The target was the small subunit of a bacterial acetolactate synthase: MNQYQLSVNAHYRPEILERILRVVRHRGFRVNAMTMGQPAEADAISIEMTVSSLRSVELLSVQLTKLMDVTSVQVK

The starting binder was an antibody Fv: VH: QITLKESGPTLVKPTQTLTLTCTVSGFSLTRYGVHWIRQPPGKALEWLGVIYSAGVKHYNAAFMSRLTITKDNSKNQVVLTMNNMDPVDTATYYCARRGSLTTALGYWGQGTLVTVSS VL: DIQMTQSPSSLSASVGDRVTITCKASQDIEDALAWYQQKPGKAPKLLIYDATNLETGVPDRFSGSGYGTDFTFTISSLQPEDIATYFCQQSLLGPMTFGQGTKLEIK

In silico complex, binder last:
Amino acid sequence: MNQYQLSVNAHYRPEILERILRVVRHRGFRVNAMTMGQPAEADAISIEMTVSSLRSVELLSVQLTKLMDVTSVQVK
Amino acid sequence: QITLKESGPTLVKPTQTLTLTCTVSGFSLTRYGVHWIRQPPGKALEWLGVIYSAGVKHYNAAFMSRLTITKDNSKNQVVLTMNNMDPVDTATYYCARRGSLTTALGYWGQGTLVTVSS
Amino acid sequence: DIQMTQSPSSLSASVGDRVTITCKASQDIEDALAWYQQKPGKAPKLLIYDATNLETGVPDRFSGSGYGTDFTFTISSLQPEDIATYFCQQSLLGPMTFGQGTKLEIK
Repeated sequence: MNQYQLSVNAHYRPEILERILRVVRHRGFRVNAMTMGQPAEADAISIEMTVSSLRSVELLSVQLTKLMDVTSVQVK
Repeated sequence: QITLKESGPTLVKPTQTLTLTCTVSGFSLTRYGVHWIRQPPGKALEWLGVIYSAGVKHYNAAFMSRLTITKDNSKNQVVLTMNNMDPVDTATYYCARRGSLTTALGYWGQGTLVTVSS
Repeated sequence: DIQMTQSPSSLSASVGDRVTITCKASQDIEDALAWYQQKPGKAPKLLIYDATNLETGVPDRFSGSGYGTDFTFTISSLQPEDIATYFCQQSLLGPMTFGQGTKLEIK
């Protein structure tokens, strides 16, 4: 099982964290740590996550990018 | 006032490359992305892709082999390039922007009809 | 891709009637559902966003409801200027997908 760090940038809306976490869980990743910045501007946030799984993090990254509110995903 | 306007050729021959420009006003391309959507005559709308404010692109897999979206933030322009046009690509092409707190498309250009024929 | 199935495909009603159009998503899209009005030769106009929220400047005779997969669009009292085609659209996951439309006519 490998551990990864993700930086997720998204447009803010009340549901954005729930939507991101739903994808992470559905793709079989465990969230070990997470921070979410306050909305810096009216419609942008950054979420830093540490996740672990036996599955490919690149596939998680692709699935997160499919969310229309998510503007970028970076695997650190 | 937020506006988007599509410009480019209205007639393209099969196999040629289509280039459309969306010129935006009333908002910055550094803060909002721009979507491209098309509508074949009498048919449902088809989403083509988006270029986000930071320059990240997301294409509909059905078109991604021949589709490129680019932008110039200082010129307020987003450019759609679609290679190898076919008569089935005849459609009205729109650019659009999301609403402030929604991914729903609140602002649309007038659209431009592109006909692909010999 | 998420398929959006709209019903009915066409509808004829009288001024003052209550009109209902439905939209079904092939998977859970939460509230990420919009309704658009499109008149011939014009771009779509957003009426309802996030399933239930009325866009600024849209008359309150228009409303939306639903969550998950089943959504309803209602015109409480049909007006002559409401002749148009109406589309639903999901915006949860790319590619964004649209219903095939409902053509609304006045009797």

Binder residues are labelled heavy or light and numbered sequentially along each chain; unlabelled residues belong to the target. The light chain faced a charged patch of Arg13, Glu15, Arg19 and Arg22 and made backbone hydrogen bonds with the loop from Lys66 to Met68. The heavy chain also met that loop, along with His11 and Thr71 on the strands. All structures and binding outcomes here were predicted, and none was measured.

## Variant 1

Heavy Val56Arg/light Gly94Asn replaced a valine grazing Thr71 and Ser72 and a glycine bonded to the Lys66 backbone. The calculation was indifferent, so the starting design remained the reference, the best so far. The arginine lay against Ser72, and the asparagine leaned on Lys66 while keeping the backbone bond, with no evident net benefit.

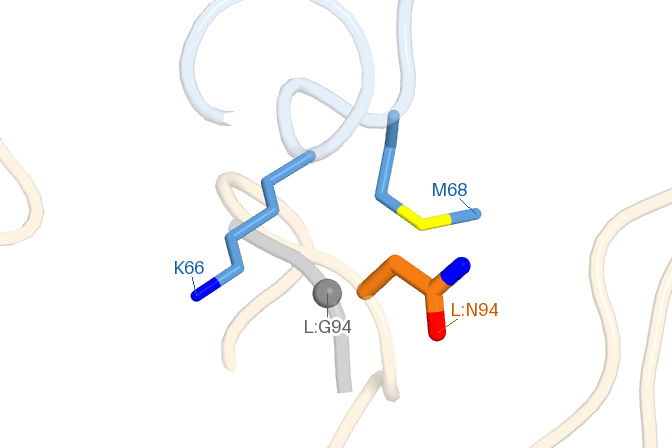
Light Gly94Asn, with the old residue in gray, the new in orange, and target Lys66 and Met68 in blue. In every panel, a dashed line is a polar contact in that particular model; the description keeps to bonds found in a majority of the models.

## Variant 2

Heavy Val56Gln/light Ala32Asp changed the same valine and an alanine just reaching Arg19. The pair was favored and became the reference. The glutamine settled against Thr71 and Ser72, while the aspartate formed salt bridges with Arg13 and Arg19. These plausibly outweighed repulsion from nearby Glu15 and Asp69, although neither substitution was tested alone.

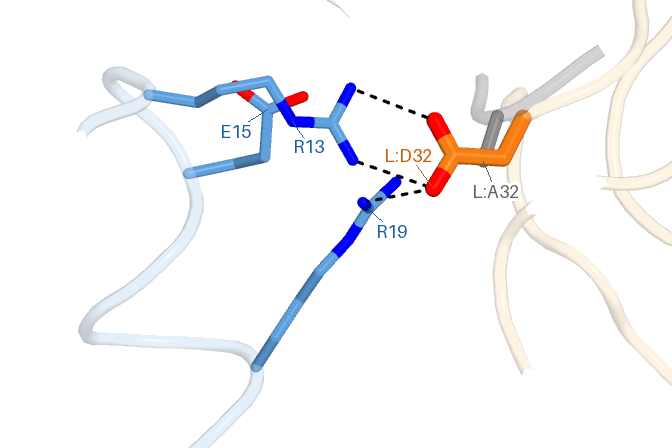
Light Ala32Asp with Arg13, Glu15 and Arg19.

## Variant 3

Heavy Thr102Asn/light Asp32Asn altered a threonine skimming Arg13 and the newly bridging aspartate. The calculation disfavored it. Heavy Asn102 stayed peripheral, and light Asn32 traded the salt bridges for a hydrogen bond to Arg13, suggesting that the negative charge had been useful.

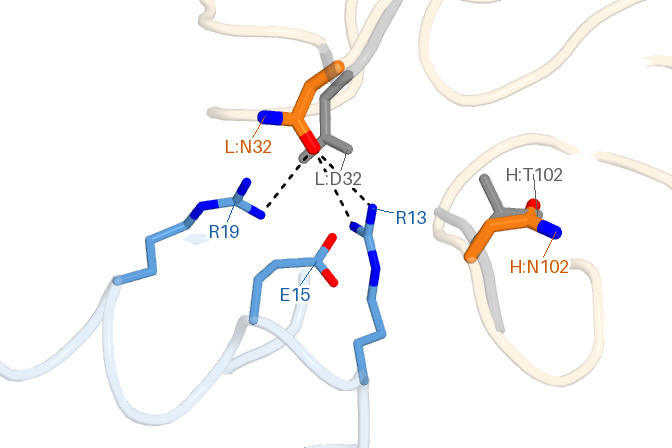
Light Asp32Asn and heavy Thr102Asn with Arg13, Glu15 and Arg19.

## Variant 4

Heavy Arg31Asn/heavy Arg98Tyr replaced two arginines, the first paired with Asp43 and the second hydrogen-bonded to His11. This variant was disfavored. The Asp43 bridge disappeared and the pose shifted, with heavy Tyr98 and heavy Tyr52 both bonding to Asp69. The new bonds apparently did not repay the lost contacts.

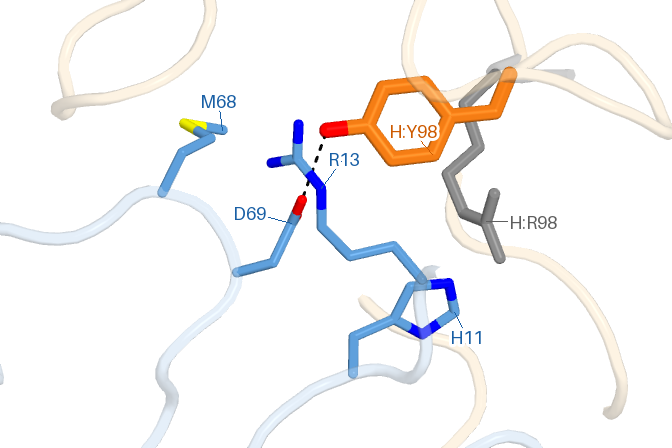
Heavy Arg98Tyr with His11, Arg13, Met68 and Asp69, the old binder superposed on the new pose.

## Variant 5

In heavy Leu101Phe/light Asp32Val, the leucine had brushed Tyr12 and Arg13, and the aspartate had bridged Arg13 and Arg19. The calculation favored the reference. Both new side chains made only marginal contact, and a nonpolar valine was probably a poor substitute for a carboxylate beside arginines.

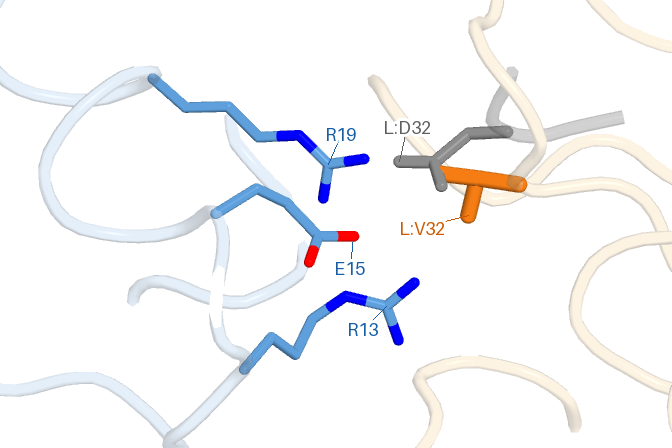
Light Asp32Val with Arg13, Glu15 and Arg19.

## Variant 6

Heavy Arg98Gly changed only the CDR-H3 arginine that lay against His11. It was strongly disfavored, and no reliable pose emerged. Glycine may have both vacated the contact and made the loop too flexible.

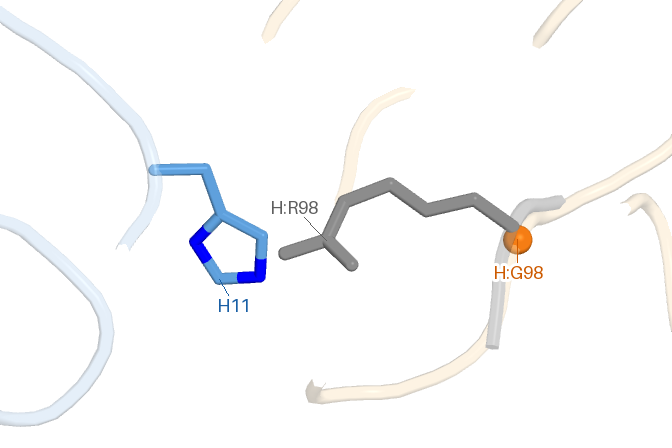
Heavy Arg98Gly near His11, superposed on the earlier pose.

## Variant 7

Heavy Arg31Ile/heavy Gln56Tyr exchanged the partner of Asp43 and the glutamine resting on Thr71 and Ser72. The calculation strongly disfavored the pair and could not place the binder with confidence. Lost charge or added bulk could have been responsible.

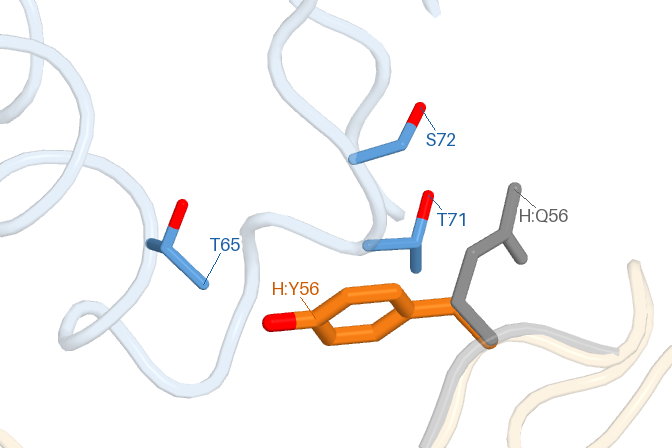
Heavy Gln56Tyr near Thr65, Thr71 and Ser72, superposed on the earlier pose.

## Variant 8

Heavy Ser53Asn/light Gly94Ala replaced a serine without consistent contacts and the glycine bonded to Lys66. This variant was favored and carried forward as the reference. The asparagine reached Thr71, and the alanine rested against Lys66 with its backbone bond intact. Elsewhere, heavy Tyr32 met His11 and heavy Gln56 bonded to the Val73 backbone, while some contacts with Met68 lapsed. The gain may have come from this broader adjustment and could not be assigned to either substitution.

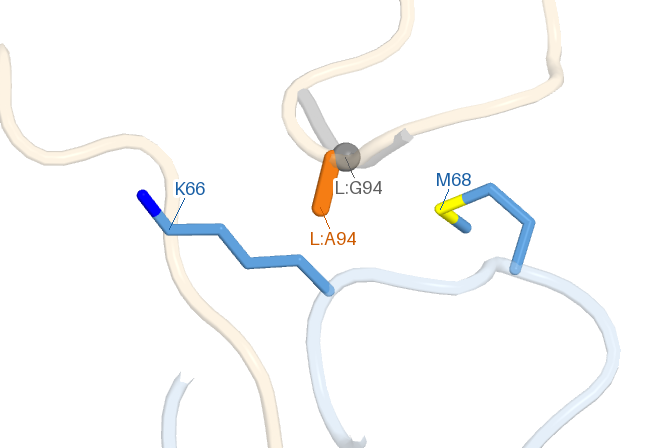
Light Gly94Ala with Lys66 and Met68.

## Variant 9

Heavy Tyr52Gly/heavy Leu101Ile altered the ring lying on Thr71 and the leucine bordering Tyr12 and Arg13. It was disfavored by a wide margin. The glycine made no lasting contact, heavy Gln56 left Ser72 and Val73, and the isoleucine remained peripheral. The ring had probably helped seat CDR-H2.

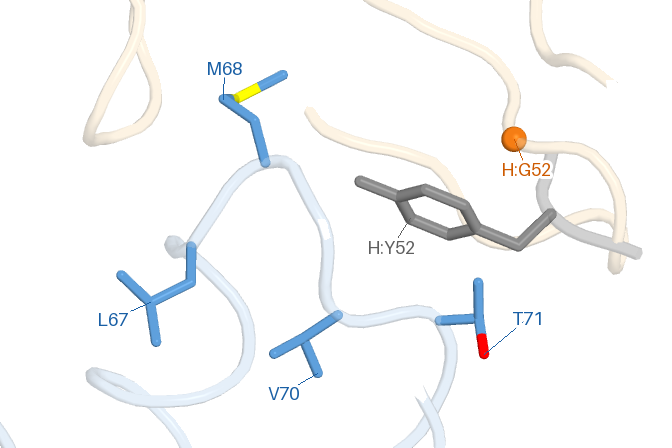
Heavy Tyr52Gly with Leu67, Met68, Val70 and Thr71.

## Variant 10

Heavy Thr102Ile/light Ser91Gly changed residues in slight contact with Arg13 and Met68, respectively. The calculation showed no clear preference, and the reference stood. Their replacements were equally marginal, which may explain the tolerance.

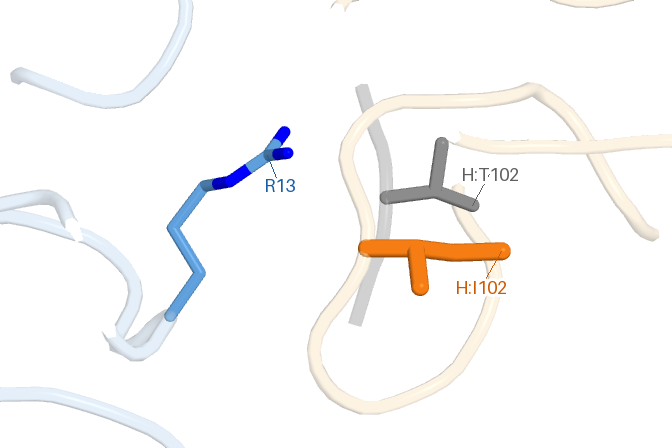
Heavy Thr102Ile beside Arg13.

## Variant 11

Heavy Gln56Arg/heavy Arg98Gln replaced the glutamine at Ser72 and Val73 and the arginine at His11, which in this reference also bridged Asp69. The exchange was strongly disfavored. Heavy Arg56 met Thr71 without bonding to Val73, and heavy Gln98 only grazed His11. Losing the hydrogen bond and salt bridge together was a plausible cause.

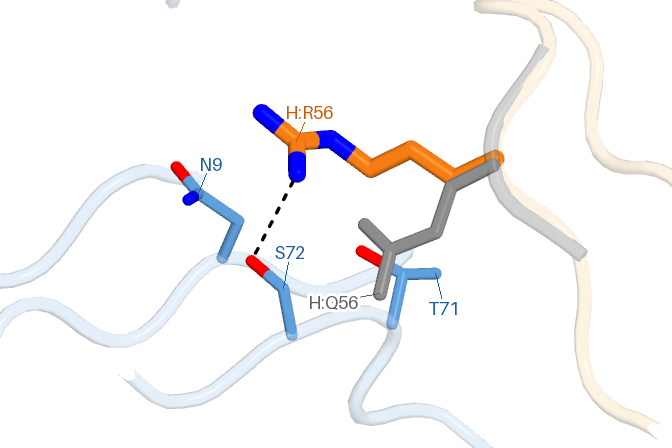
Heavy Gln56Arg with Asn9, Thr71 and Ser72, the old binder superposed on the new pose.

## Variant 12

Heavy Arg98Ser altered that same partner of His11 and Asp69 by itself. The calculation strongly disfavored it and gave no dependable pose. As with glycine, a small residue seemed unable to replace the arginine when nothing else changed.

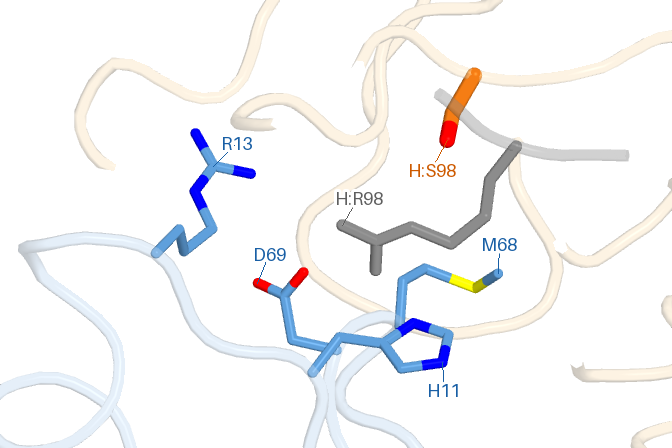
Heavy Arg98Ser with His11, Arg13, Met68 and Asp69.

## Variant 13

Heavy Leu101Asp/light Leu93Met changed one leucine near Tyr12 and Arg13 and another nestled against Lys66 and Leu67. The pair was heavily disfavored. With no trustworthy pose, contacts could not explain the result.

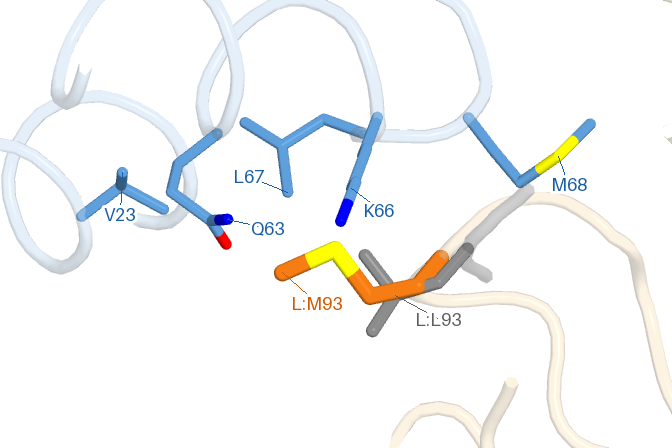
Light Leu93Met with Val23, Gln63, Lys66, Leu67 and Met68.

## Variant 14

Heavy Tyr52His/heavy Thr103Ser replaced the ring on Thr71 and a threonine against Met68 and Asp69. It was neither favored nor disfavored, and was not kept. Histidine preserved the Thr71 contact, suggesting that another aromatic ring could serve, while serine only skirted Arg13 and Asp69.

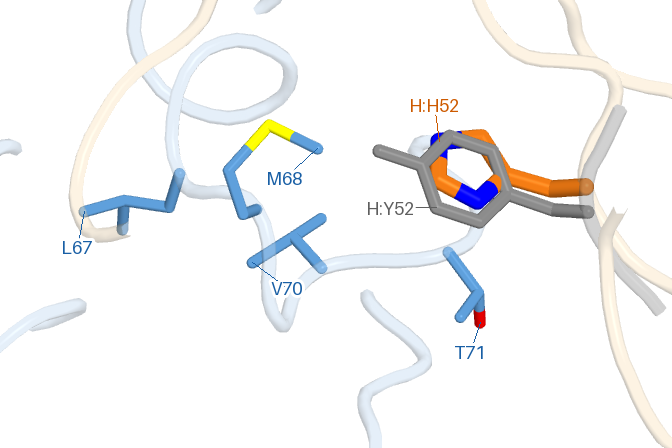
Heavy Tyr52His with Leu67, Met68, Val70 and Thr71.

## Variant 15

Heavy Arg31Lys/light Asp50Pro changed an arginine now bridging Glu41 and Asp43 and an aspartate paired with Arg13. The calculation disfavored this combination. Lysine retained only the Glu41 bridge, and proline hardly reached Arg13, so poorer charge pairing on either chain could have contributed.

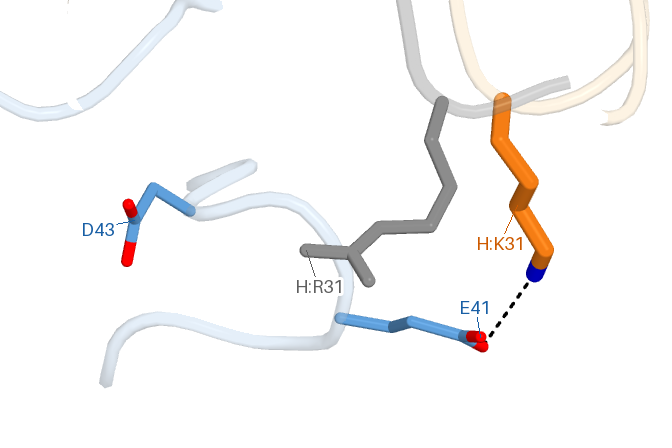
Heavy Arg31Lys with Glu41 and Asp43.

## Variant 16

Heavy Tyr52Asn/heavy Asn53Tyr swapped neighbors that both touched Thr71. The swap was disfavored. Both still met Thr71, and the relocated ring also reached His11, but heavy Gln56 lost Ser72 and Val73. The ring seemed to support the loop better from its original position.

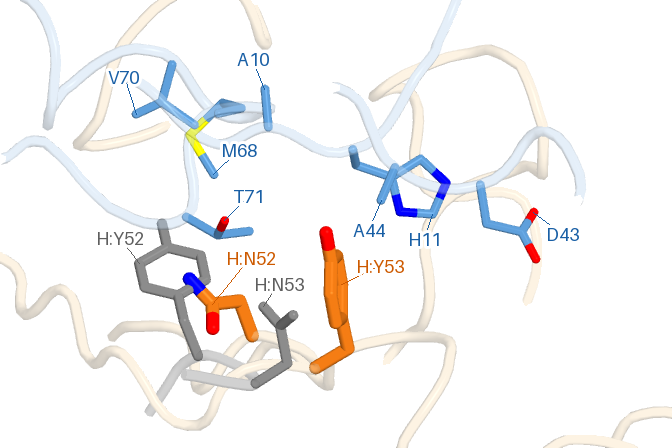
Heavy Tyr52Asn/heavy Asn53Tyr among residues including His11, Asp43, Met68 and Thr71.

## Variant 17

Light Asp31Lys reversed the charge of a residue that bridged Arg19 and lay near Glu15. The calculation favored it, making it the reference. The lysine formed a salt bridge with Glu15, though it sat close to the positive Arg13. Since neighboring light-chain acids already engaged the target's arginines, pairing with Glu15 was probably worth more than another negative charge.

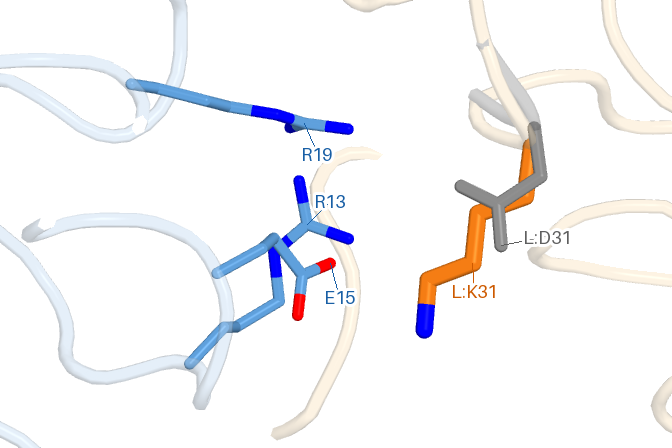
Light Asp31Lys with Arg13, Glu15 and Arg19.

## Variant 18

Heavy Gln56Met/heavy Arg98Asn replaced the glutamine at Ser72 and Val73 and the arginine at His11 and Asp69. The calculation found little to choose between them and their replacements, so the reference was retained. Asparagine scarcely reached His11, but methionine spread across Thr65, Thr71 and Ser72, and heavy Tyr52 regained a bond to the Met68 backbone. These contacts may have offset the missing arginine.

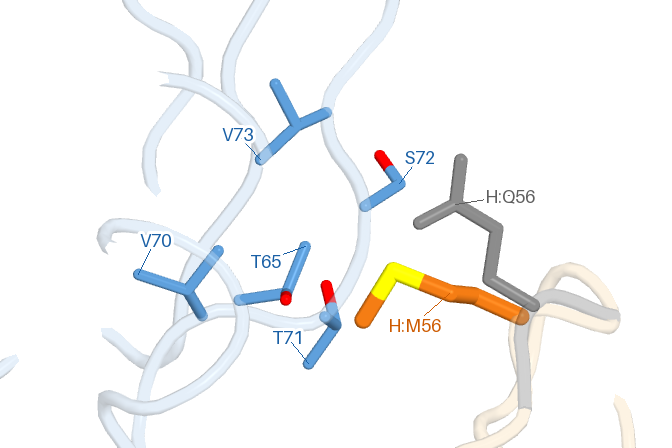
Heavy Gln56Met with Thr65, Val70, Thr71, Ser72 and Val73.

## What the predictions favored

The best design overall was variant 17: VH: QITLKESGPTLVKPTQTLTLTCTVSGFSLTRYGVHWIRQPPGKALEWLGVIYNAGQKHYNAAFMSRLTITKDNSKNQVVLTMNNMDPVDTATYYCARRGSLTTALGYWGQGTLVTVSS VL: DIQMTQSPSSLSASVGDRVTITCKASQDIEKDLAWYQQKPGKAPKLLIYDATNLETGVPDRFSGSGYGTDFTFTISSLQPEDIATYFCQQSLLAPMTFGQGTKLEIK

It carried heavy Ser53Asn/Val56Gln and light Asp31Lys/Ala32Asp/Gly94Ala. The calculation strongly favored it over the start and modelled its interface with confidence.

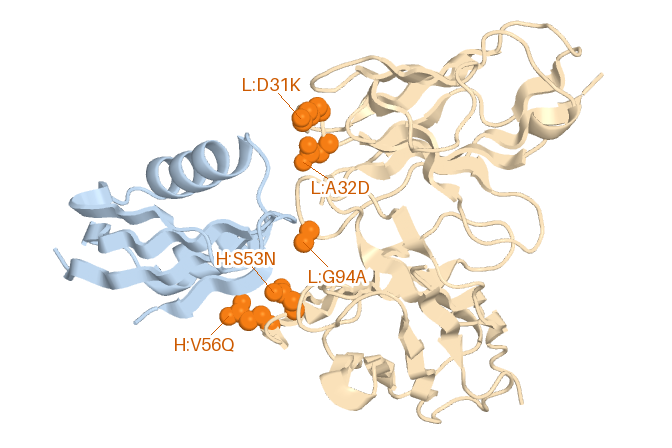
The final complex, with the target in pale blue, the binder in pale orange and side chains differing from the start as orange spheres.

At the charged patch, the predictions favored matching charges residue by residue: acids at light 30, 32 and 50 for the target's arginines, and lysine at light 31 for Glu15. The loop from Lys66 to Met68 was held by backbone bonds from light Leu92 and light Ala94 and by the nonpolar side chains of light Leu93 and light Met96.

On the other chain, they favored arginine at heavy 31 for Glu41 and Asp43, an aromatic ring at heavy 52 on Thr71, glutamine at heavy 56 for Ser72 and Val73, and arginine at heavy 98 for His11 and Asp69. The clearest changes to avoid were glycine or serine at heavy 98, although asparagine there was tolerated alongside heavy Met56. Neutralizing light Asp32, replacing heavy Arg31 and removing the ring at heavy 52 were also disfavored, but that evidence came only from paired substitutions.